# Substitutions in a nanobody directed at an mRNA interferase

The target is an mRNA interferase from Bacillota.

Target sequence: MRKNWEYRRGDIYLANLDPVVGAEIGGIRPVLILQNNTGNFFSPTLIAAPLTSNVDKKPNQPTHFLLEQVRGLNRPSMVILEQLKTLDKRRIIRYMGRVDSSILYSPEFCKCLAVSLALYL

Starting nanobody, numbered sequentially rather than by an antibody scheme: EVQLVESGGGLVQAGGSLRLSCAASGFTLKNGVNDWYRQAPGKQRVVVASIIGDDFLQYSNSVKGRFTISRDNAKNTVYLQMNSLKPEDTAVYYCAALRVVGGTGYLEYWGQGTQVTVSS

Predicted structure:
Amino acid sequence: MRKNWEYRRGDIYLANLDPVVGAEIGGIRPVLILQNNTGNFFSPTLIAAPLTSNVDKKPNQPTHFLLEQVRGLNRPSMVILEQLKTLDKRRIIRYMGRVDSSILYSPEFCKCLAVSLALYL
Amino acid sequence: EVQLVESGGGLVQAGGSLRLSCAASGFTLKNGVNDWYRQAPGKQRVVVASIIGDDFLQYSNSVKGRFTISRDNAKNTVYLQMNSLKPEDTAVYYCAALRVVGGTGYLEYWGQGTQVTVSS
Repeated sequence: MRKNWEYRRGDIYLANLDPVVGAEIGGIRPVLILQNNTGNFFSPTLIAAPLTSNVDKKPNQPTHFLLEQVRGLNRPSMVILEQLKTLDKRRIIRYMGRVDSSILYSPEFCKCLAVSLALYL
Repeated sequence: EVQLVESGGGLVQAGGSLRLSCAASGFTLKNGVNDWYRQAPGKQRVVVASIIGDDFLQYSNSVKGRFTISRDNAKNTVYLQMNSLKPEDTAVYYCAALRVVGGTGYLEYWGQGTQVTVSS
């Protein structure tokens, strides 16, 4: 158990997302940390998006971003950016991997996130 | 009572294959987190493969492409298929399982280990 990890934007952690209500994505699954690093260091919470390996479910969603190659994951994964979540750090189980910064700052990734949050205004 | 029992270790020539098994009793492995670790002589125990739920697999760089983790939910057993074995794969291999309890709490269970020795 590693409860003193230094969280960084772009890290992927395994987290317990339960309990959930309705259509909220739950269960034990990877999450991509998207919070700024000041918040990652000082806050008891993280801002993160869940991943799914079911890359064929809702492939046309403008808020889904396909991660084809990720350090620490052996399969393509979909980032579900419409289910961006605030998570207490106690939900984190262990480190899994990291997304390259070139992907996180790509126009394609940024567009998916902006669509989720209506940031075109 | 929770128990993990590894089996399938032994002596094998370099380039050969072994299949390790980890049978669980006292809890169900399905949808859980299961790992294989190894500990070489004089070294720290390190994770080599993980299966998380039914959806996600992880491998260390040293075994990626050669080892495959899998789980048979009907037999409540996790496997590690080890192909193209190298002398540096020589280690005691441990099965581990994570069980979530009490909301944000969890318990980690370990097997006794099984020796794998790869001769050149």

All structures here are computed, and each outcome comes from comparing predicted interfaces, not from measurement.

1. The Q58E variant, set against the starting design as the first template, is predicted to be a weaker binder. The nanobody's Gln58, in CDR2, lies against target Gly72 and Met96 and hydrogen-bonds to the backbone of both. Glutamate has nearly the same shape but no amide to donate a hydrogen bond, which may be the cost, although the variant cannot be placed reliably enough to check. The template stays.

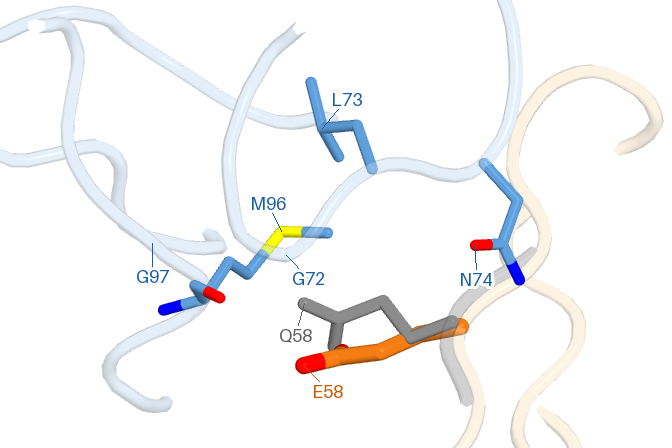
Q58E near target Gly72, Asn74 and Met96, with the old side chain in gray, the new one in orange and target residues in blue. Here and below, any dashes link polar atoms that lie close in one sampled model; the description keeps to bonds found in a majority of the models.

2. With Q58T, the modelled complex seems more loosely bound. Threonine can donate a hydrogen bond, but it is short and branched, and probably cannot span the gap to target Gly72 and Met96 as glutamine does. Its actual contacts are uncertain, because the design has no dependable docking arrangement. Gln58 is kept.

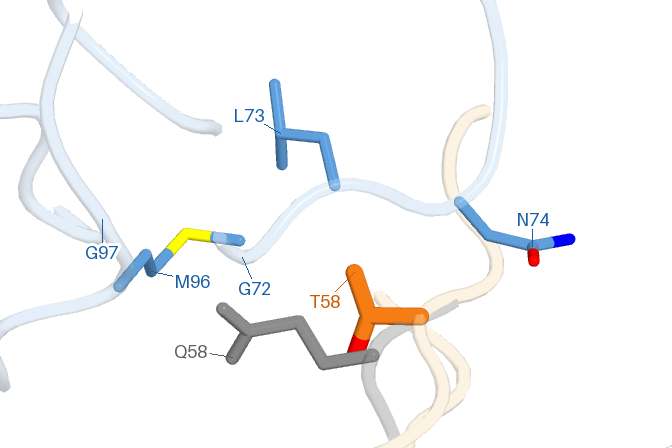
Q58T beside target Gly72, Leu73 and Met96.

3. In the Q58G variant, predicted recognition of the target is far poorer. Glycine removes the whole side chain that bridged target Gly72 and Met96, and it also makes the backbone more flexible. Either could contribute, and the model gives no trustworthy placement from which to decide. The template is unchanged.

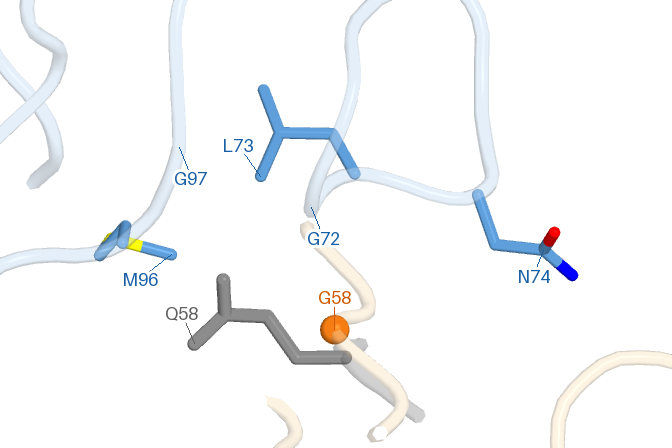
Q58G with target Gly72, Met96 and Gly97.

4. The T104I design is expected to match the template. In CDR3, Thr104 rests on Arg90 of a target helix, and isoleucine touches both Arg90 and Arg91. A hydrophobic group can lie along the aliphatic stems of arginines, but the wider contact brings no evident benefit here, so threonine remains.

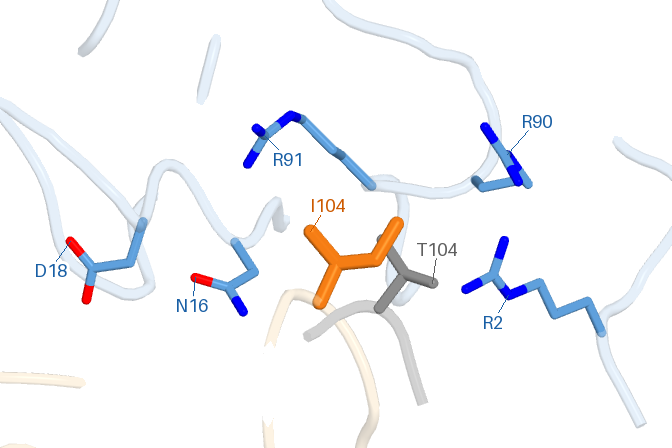
T104I next to target Arg90 and Arg91.

5. Set against the template, the G103P variant is a stronger binder in the prediction. The backbone of CDR3 Gly103 hydrogen-bonds to target Asn16. Proline preserves that bond and lays its ring against target Pro19. The added packing, perhaps together with a stiffer loop, is a plausible source of the gain. This design becomes the template.

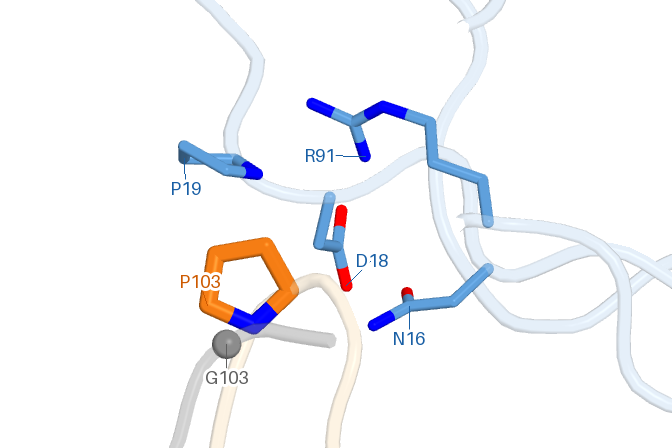
G103P alongside target Asn16 and Pro19.

6. With F56W/Y106F, the computed complex seems more tightly bound. In CDR2, Trp56 keeps the phenylalanine's contacts with target Pro30, Leu51, Thr52 and Ser53, and adds a hydrogen bond to Ser77, something an indole can offer and a phenyl ring cannot. In CDR3, Tyr106 only grazed target Met1 and Ile93, whereas Phe106 settles against Asn16, Arg91 and Ile93. Binder Leu98 also meets target Ile93, and binder Leu57 gains contact with target Asn74 as Tyr59 loses it. The two substitutions cannot be credited separately, and both go forward.

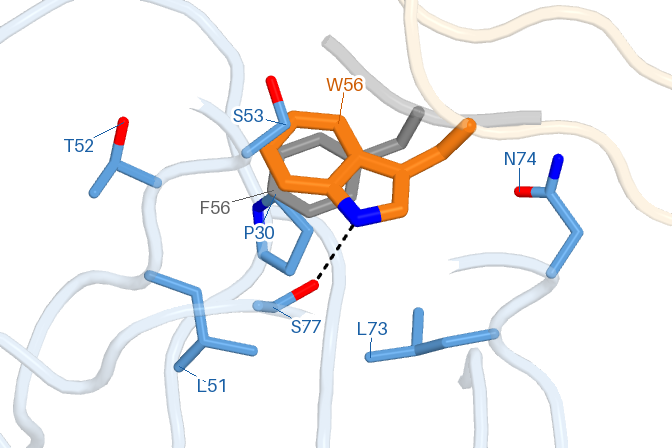
F56W among target Pro30, Leu51, Thr52, Ser53 and Ser77.

7. In the V33I/Q58E variant, recognition of the target is predicted to be poorer. In CDR1, Val33 touches target Leu14, and the larger isoleucine extends to Ile28 and Ile93 as well. Glu58 still leans on target Met96 but loses both of the glutamine's hydrogen bonds to the target backbone. Elsewhere, binder Thr104 gains a backbone hydrogen bond to target Arg2, and Phe106 leaves target Arg91. The lost bonds at position 58 are the likeliest cause, given how Q58E fared alone. Neither substitution is retained.

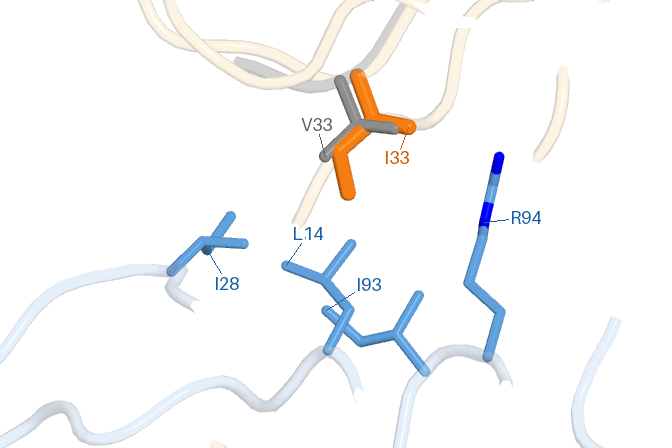
V33I facing target Leu14, Ile28 and Ile93.

8. The V33I/V100P pair comes out about level with the template in predicted binding. Ile33 again reaches target Ile28 and Ile93 in addition to Leu14, while Pro100 in CDR3 sits on Ile28 as valine did. The hydrogen bond to target Asn16 passes from binder Pro103 to Gly102, and binder Leu98 and Thr104 lose touch with target Ile93 and Arg91, respectively. These gains and losses may simply cancel. The template stays as it is.

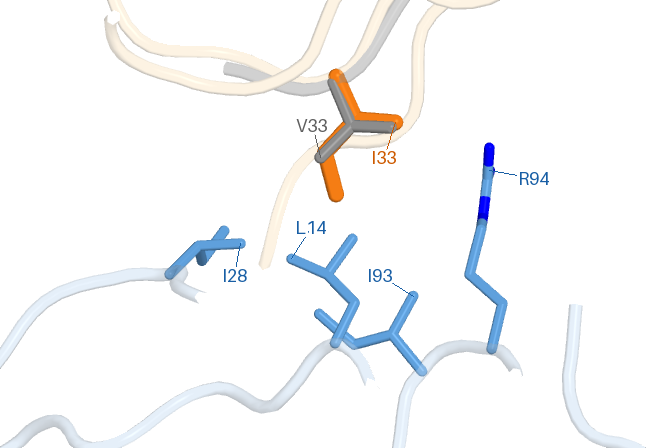
V33I with target Leu14, Ile28, Ile93 and Arg94.

9. The Q58E/G102T variant is modelled as a roughly equivalent binder to the template. Glu58 gives up the bonds to target Gly72 and Met96, but this time it finds the backbone of Asn74 and lies against Leu73 as well as Met96. Position 102 in CDR3 only brushes target Asn16, whether it is glycine or threonine. Binder Asp55, Trp56 and Leu57 lose hydrogen bonds, while Ile52 and Trp56 gain packing against target Ile28 and Ser77, respectively. An alternative backbone partner may make glutamate tolerable, though the contacts do not show what Thr102 contributes. The pair is not adopted.

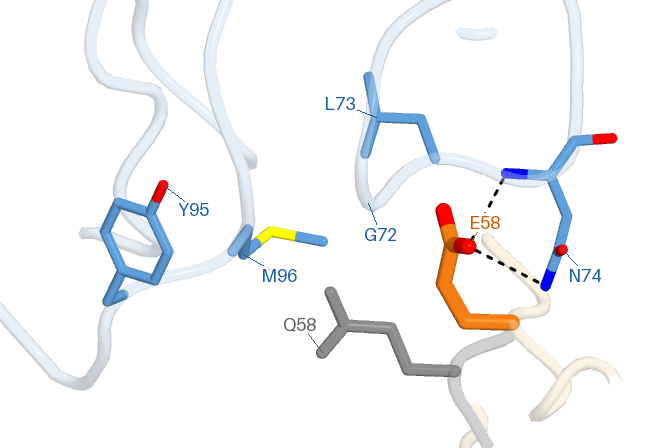
Q58E beside target Leu73, Asn74 and Met96.

10. With V33E/I52V, the predicted complex seems more loosely bound. Glu33 stays on target Leu14 and forms a salt bridge with Arg94, but binder Asp35 loses its own bridge to that arginine, so one ion pair merely replaces another. In CDR2, shortening Ile52 to valine keeps target Leu14 and forfeits Met96. Binder Gln58 picks up a hydrogen bond to Arg94. The penalty could come from placing a charge beside a leucine, from the thinner packing, or from both. The template is kept.

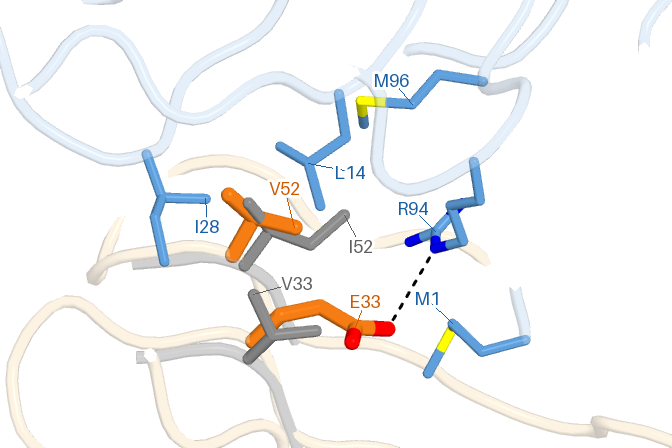
V33E/I52V around target Leu14, Arg94 and Met96.

11. In the L98I variant, computed recognition of the target is better. Both isomers contact target Ile93 from CDR3, so the direct contact does not explain the result. The differences lie farther away: binder Ile52 reaches target Ile28, the Tyr59 backbone bonds to target Asn74, and Trp56 exchanges its hydrogen bond to target Ser77 for packing. Meanwhile binder Val33 leaves target Leu14, and Asp55 loses its bond to target Ser53. Moving the side chain's branch point may subtly reseat the nanobody. Ile98 joins the template.

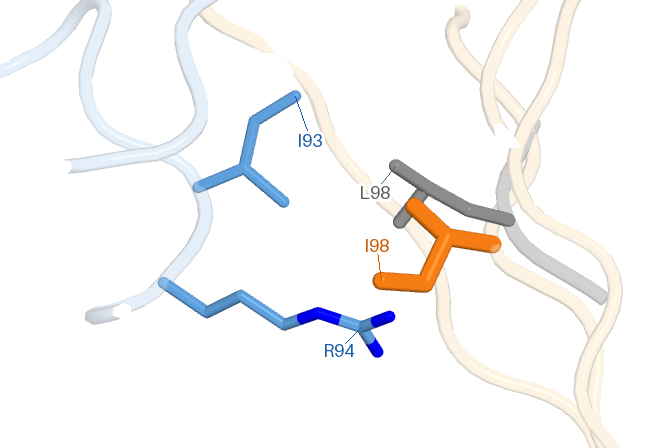
L98I next to target Ile93 and Arg94.

12. The N31G/I52Y design is predicted to outperform the template. Position 31 in CDR1 has only a glancing contact with target Ile28, before and after. Ile52 lay on target Leu14 and Ile28, whereas Tyr52 covers Leu14, Arg94 and Met96 and hydrogen-bonds to Arg94. A ring tipped with a hydroxyl suits this mixture of hydrophobic and charged side chains. Binder Asp55 also gains a salt bridge with target Arg75 and Trp56 recovers its bond to target Ser77, although binder Tyr59 and Lys64 lose theirs to target Asn74. The contacts point to the tyrosine, but Gly31 could matter through loop shape, and neither is tested alone. Both are carried forward.

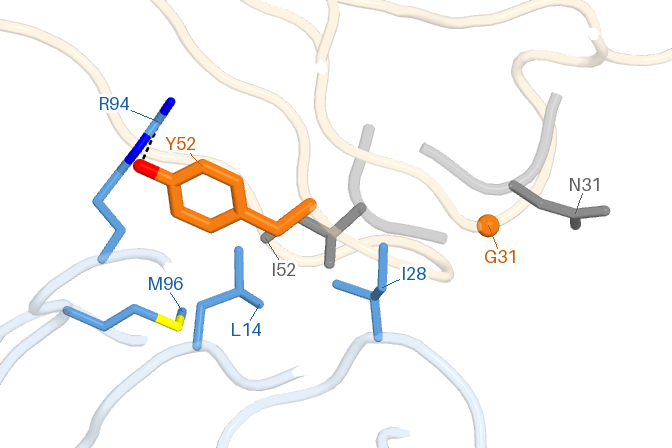
N31G/I52Y with target Leu14, Ile28, Arg94 and Met96.

13. The G32Y/F106M variant, set against the template, is expected to be a far weaker binder. In CDR1, Tyr32 presses on target Ile28, which glycine scarcely reached. Met106 holds on to target Ile93 but lacks the phenyl ring's contacts with Asn16 and Arg91. The rest of CDR3 shifts its contacts too: Val100 and Gly102 engage target Asn16, while Pro103 comes off target Pro19 and Thr104 off Arg91. Binder Asp55 also loses its packing against target Arg75. The loop may depend on the ring at 106, or the bulk at 32 may displace it. Both substitutions are dropped.

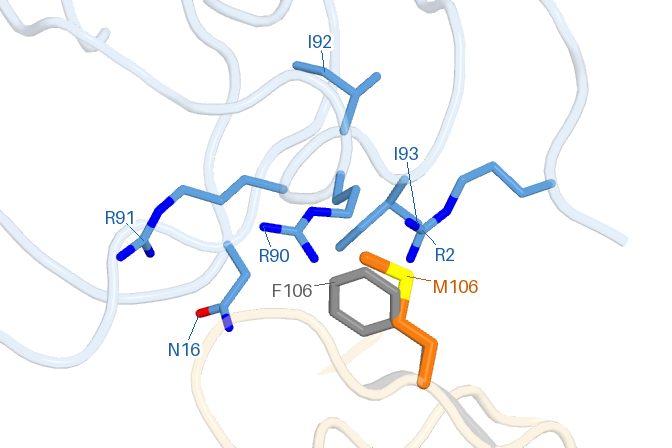
F106M amid target Asn16, Arg91 and Ile93.

14. With Q58E on the present template, the modelled complex seems more loosely bound. Gln58 bonds to the backbone of target Gly72 and Met96, whereas glutamate makes no persistent contact with the target, and binder Tyr52 loses its hydrogen bond to target Arg94. This fits a site that prefers an amide donor, with the carboxylate finding no substitute partner as it did in design 9. Gln58 stays.

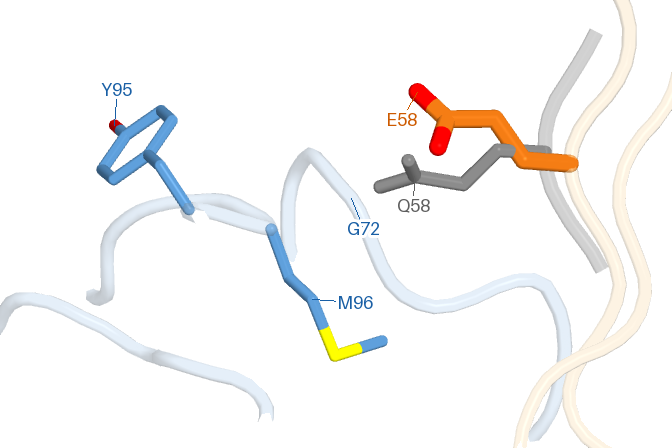
Q58E near target Gly72, Tyr95 and Met96.

15. In the G32Y/T104D variant, predicted recognition is far poorer. In the template, Gly32 just skims target Ile28, and Thr104 lies against target Arg90 and Arg91. Aspartate might look a natural partner for two arginines, but the variant has no reliable placement, so its contacts cannot be read. G32Y is shared with design 13, which makes it a suspect without clearing Asp104. Neither is kept.

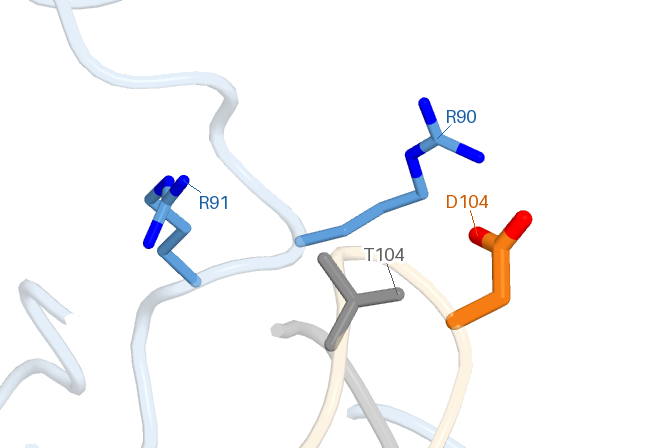
T104D beside target Arg90 and Arg91, with the variant laid onto the template's pose.

The best overall is design 12, which carries N31G/I52Y/F56W/L98I/G103P/Y106F. Its interface is modelled with confidence, and it is predicted to bind far better than the starting nanobody.

Final sequence: EVQLVESGGGLVQAGGSLRLSCAASGFTLKGGVNDWYRQAPGKQRVVVASIYGDDWLQYSNSVKGRFTISRDNAKNTVYLQMNSLKPEDTAVYYCAAIRVVGPTGFLEYWGQGTQVTVSS

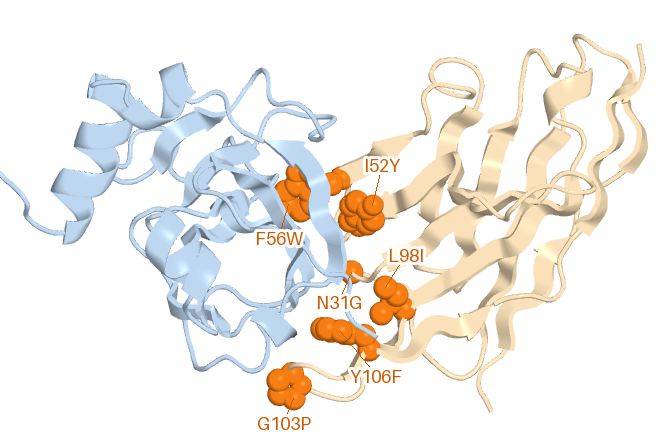
The whole final complex, with the target in pale blue, the binder in pale orange and the side chains that differ from the start as orange spheres.

Against this target, the predictions favor a CDR2 built on aromatic side chains that can also hydrogen-bond. Tyr52 covers target Leu14, Arg94 and Met96, and Trp56 lies across target Pro30, Leu51, Thr52 and Ser53 while bonding to Ser77, although each arrived with a second substitution. Around them, the favored polar contacts are the Gln58 amide on the backbone of target Gly72 and Met96, the Leu57 backbone on target Asn74, and the acids Asp35 and Asp55 paired with target Arg94 and Arg75. In CDR3 the preference is for fairly rigid nonpolar groups: isoleucine at 98, proline at 103 against target Pro19, and phenylalanine at 106 against target Asn16, Arg91 and Ile93. Valines at 33 and 100 suffice for target Ile28, as does threonine at 104 for target Arg90 and Arg91.

The predictions disfavor shortening Gln58 and, in most settings, making it acidic. They also go against an acid at 33 combined with a smaller residue at 52, and strongly against tyrosine at 32 combined with either methionine at 106 or aspartate at 104. A new contact or a complementary charge is no assurance of better predicted binding, and has to be weighed against the contacts it displaces.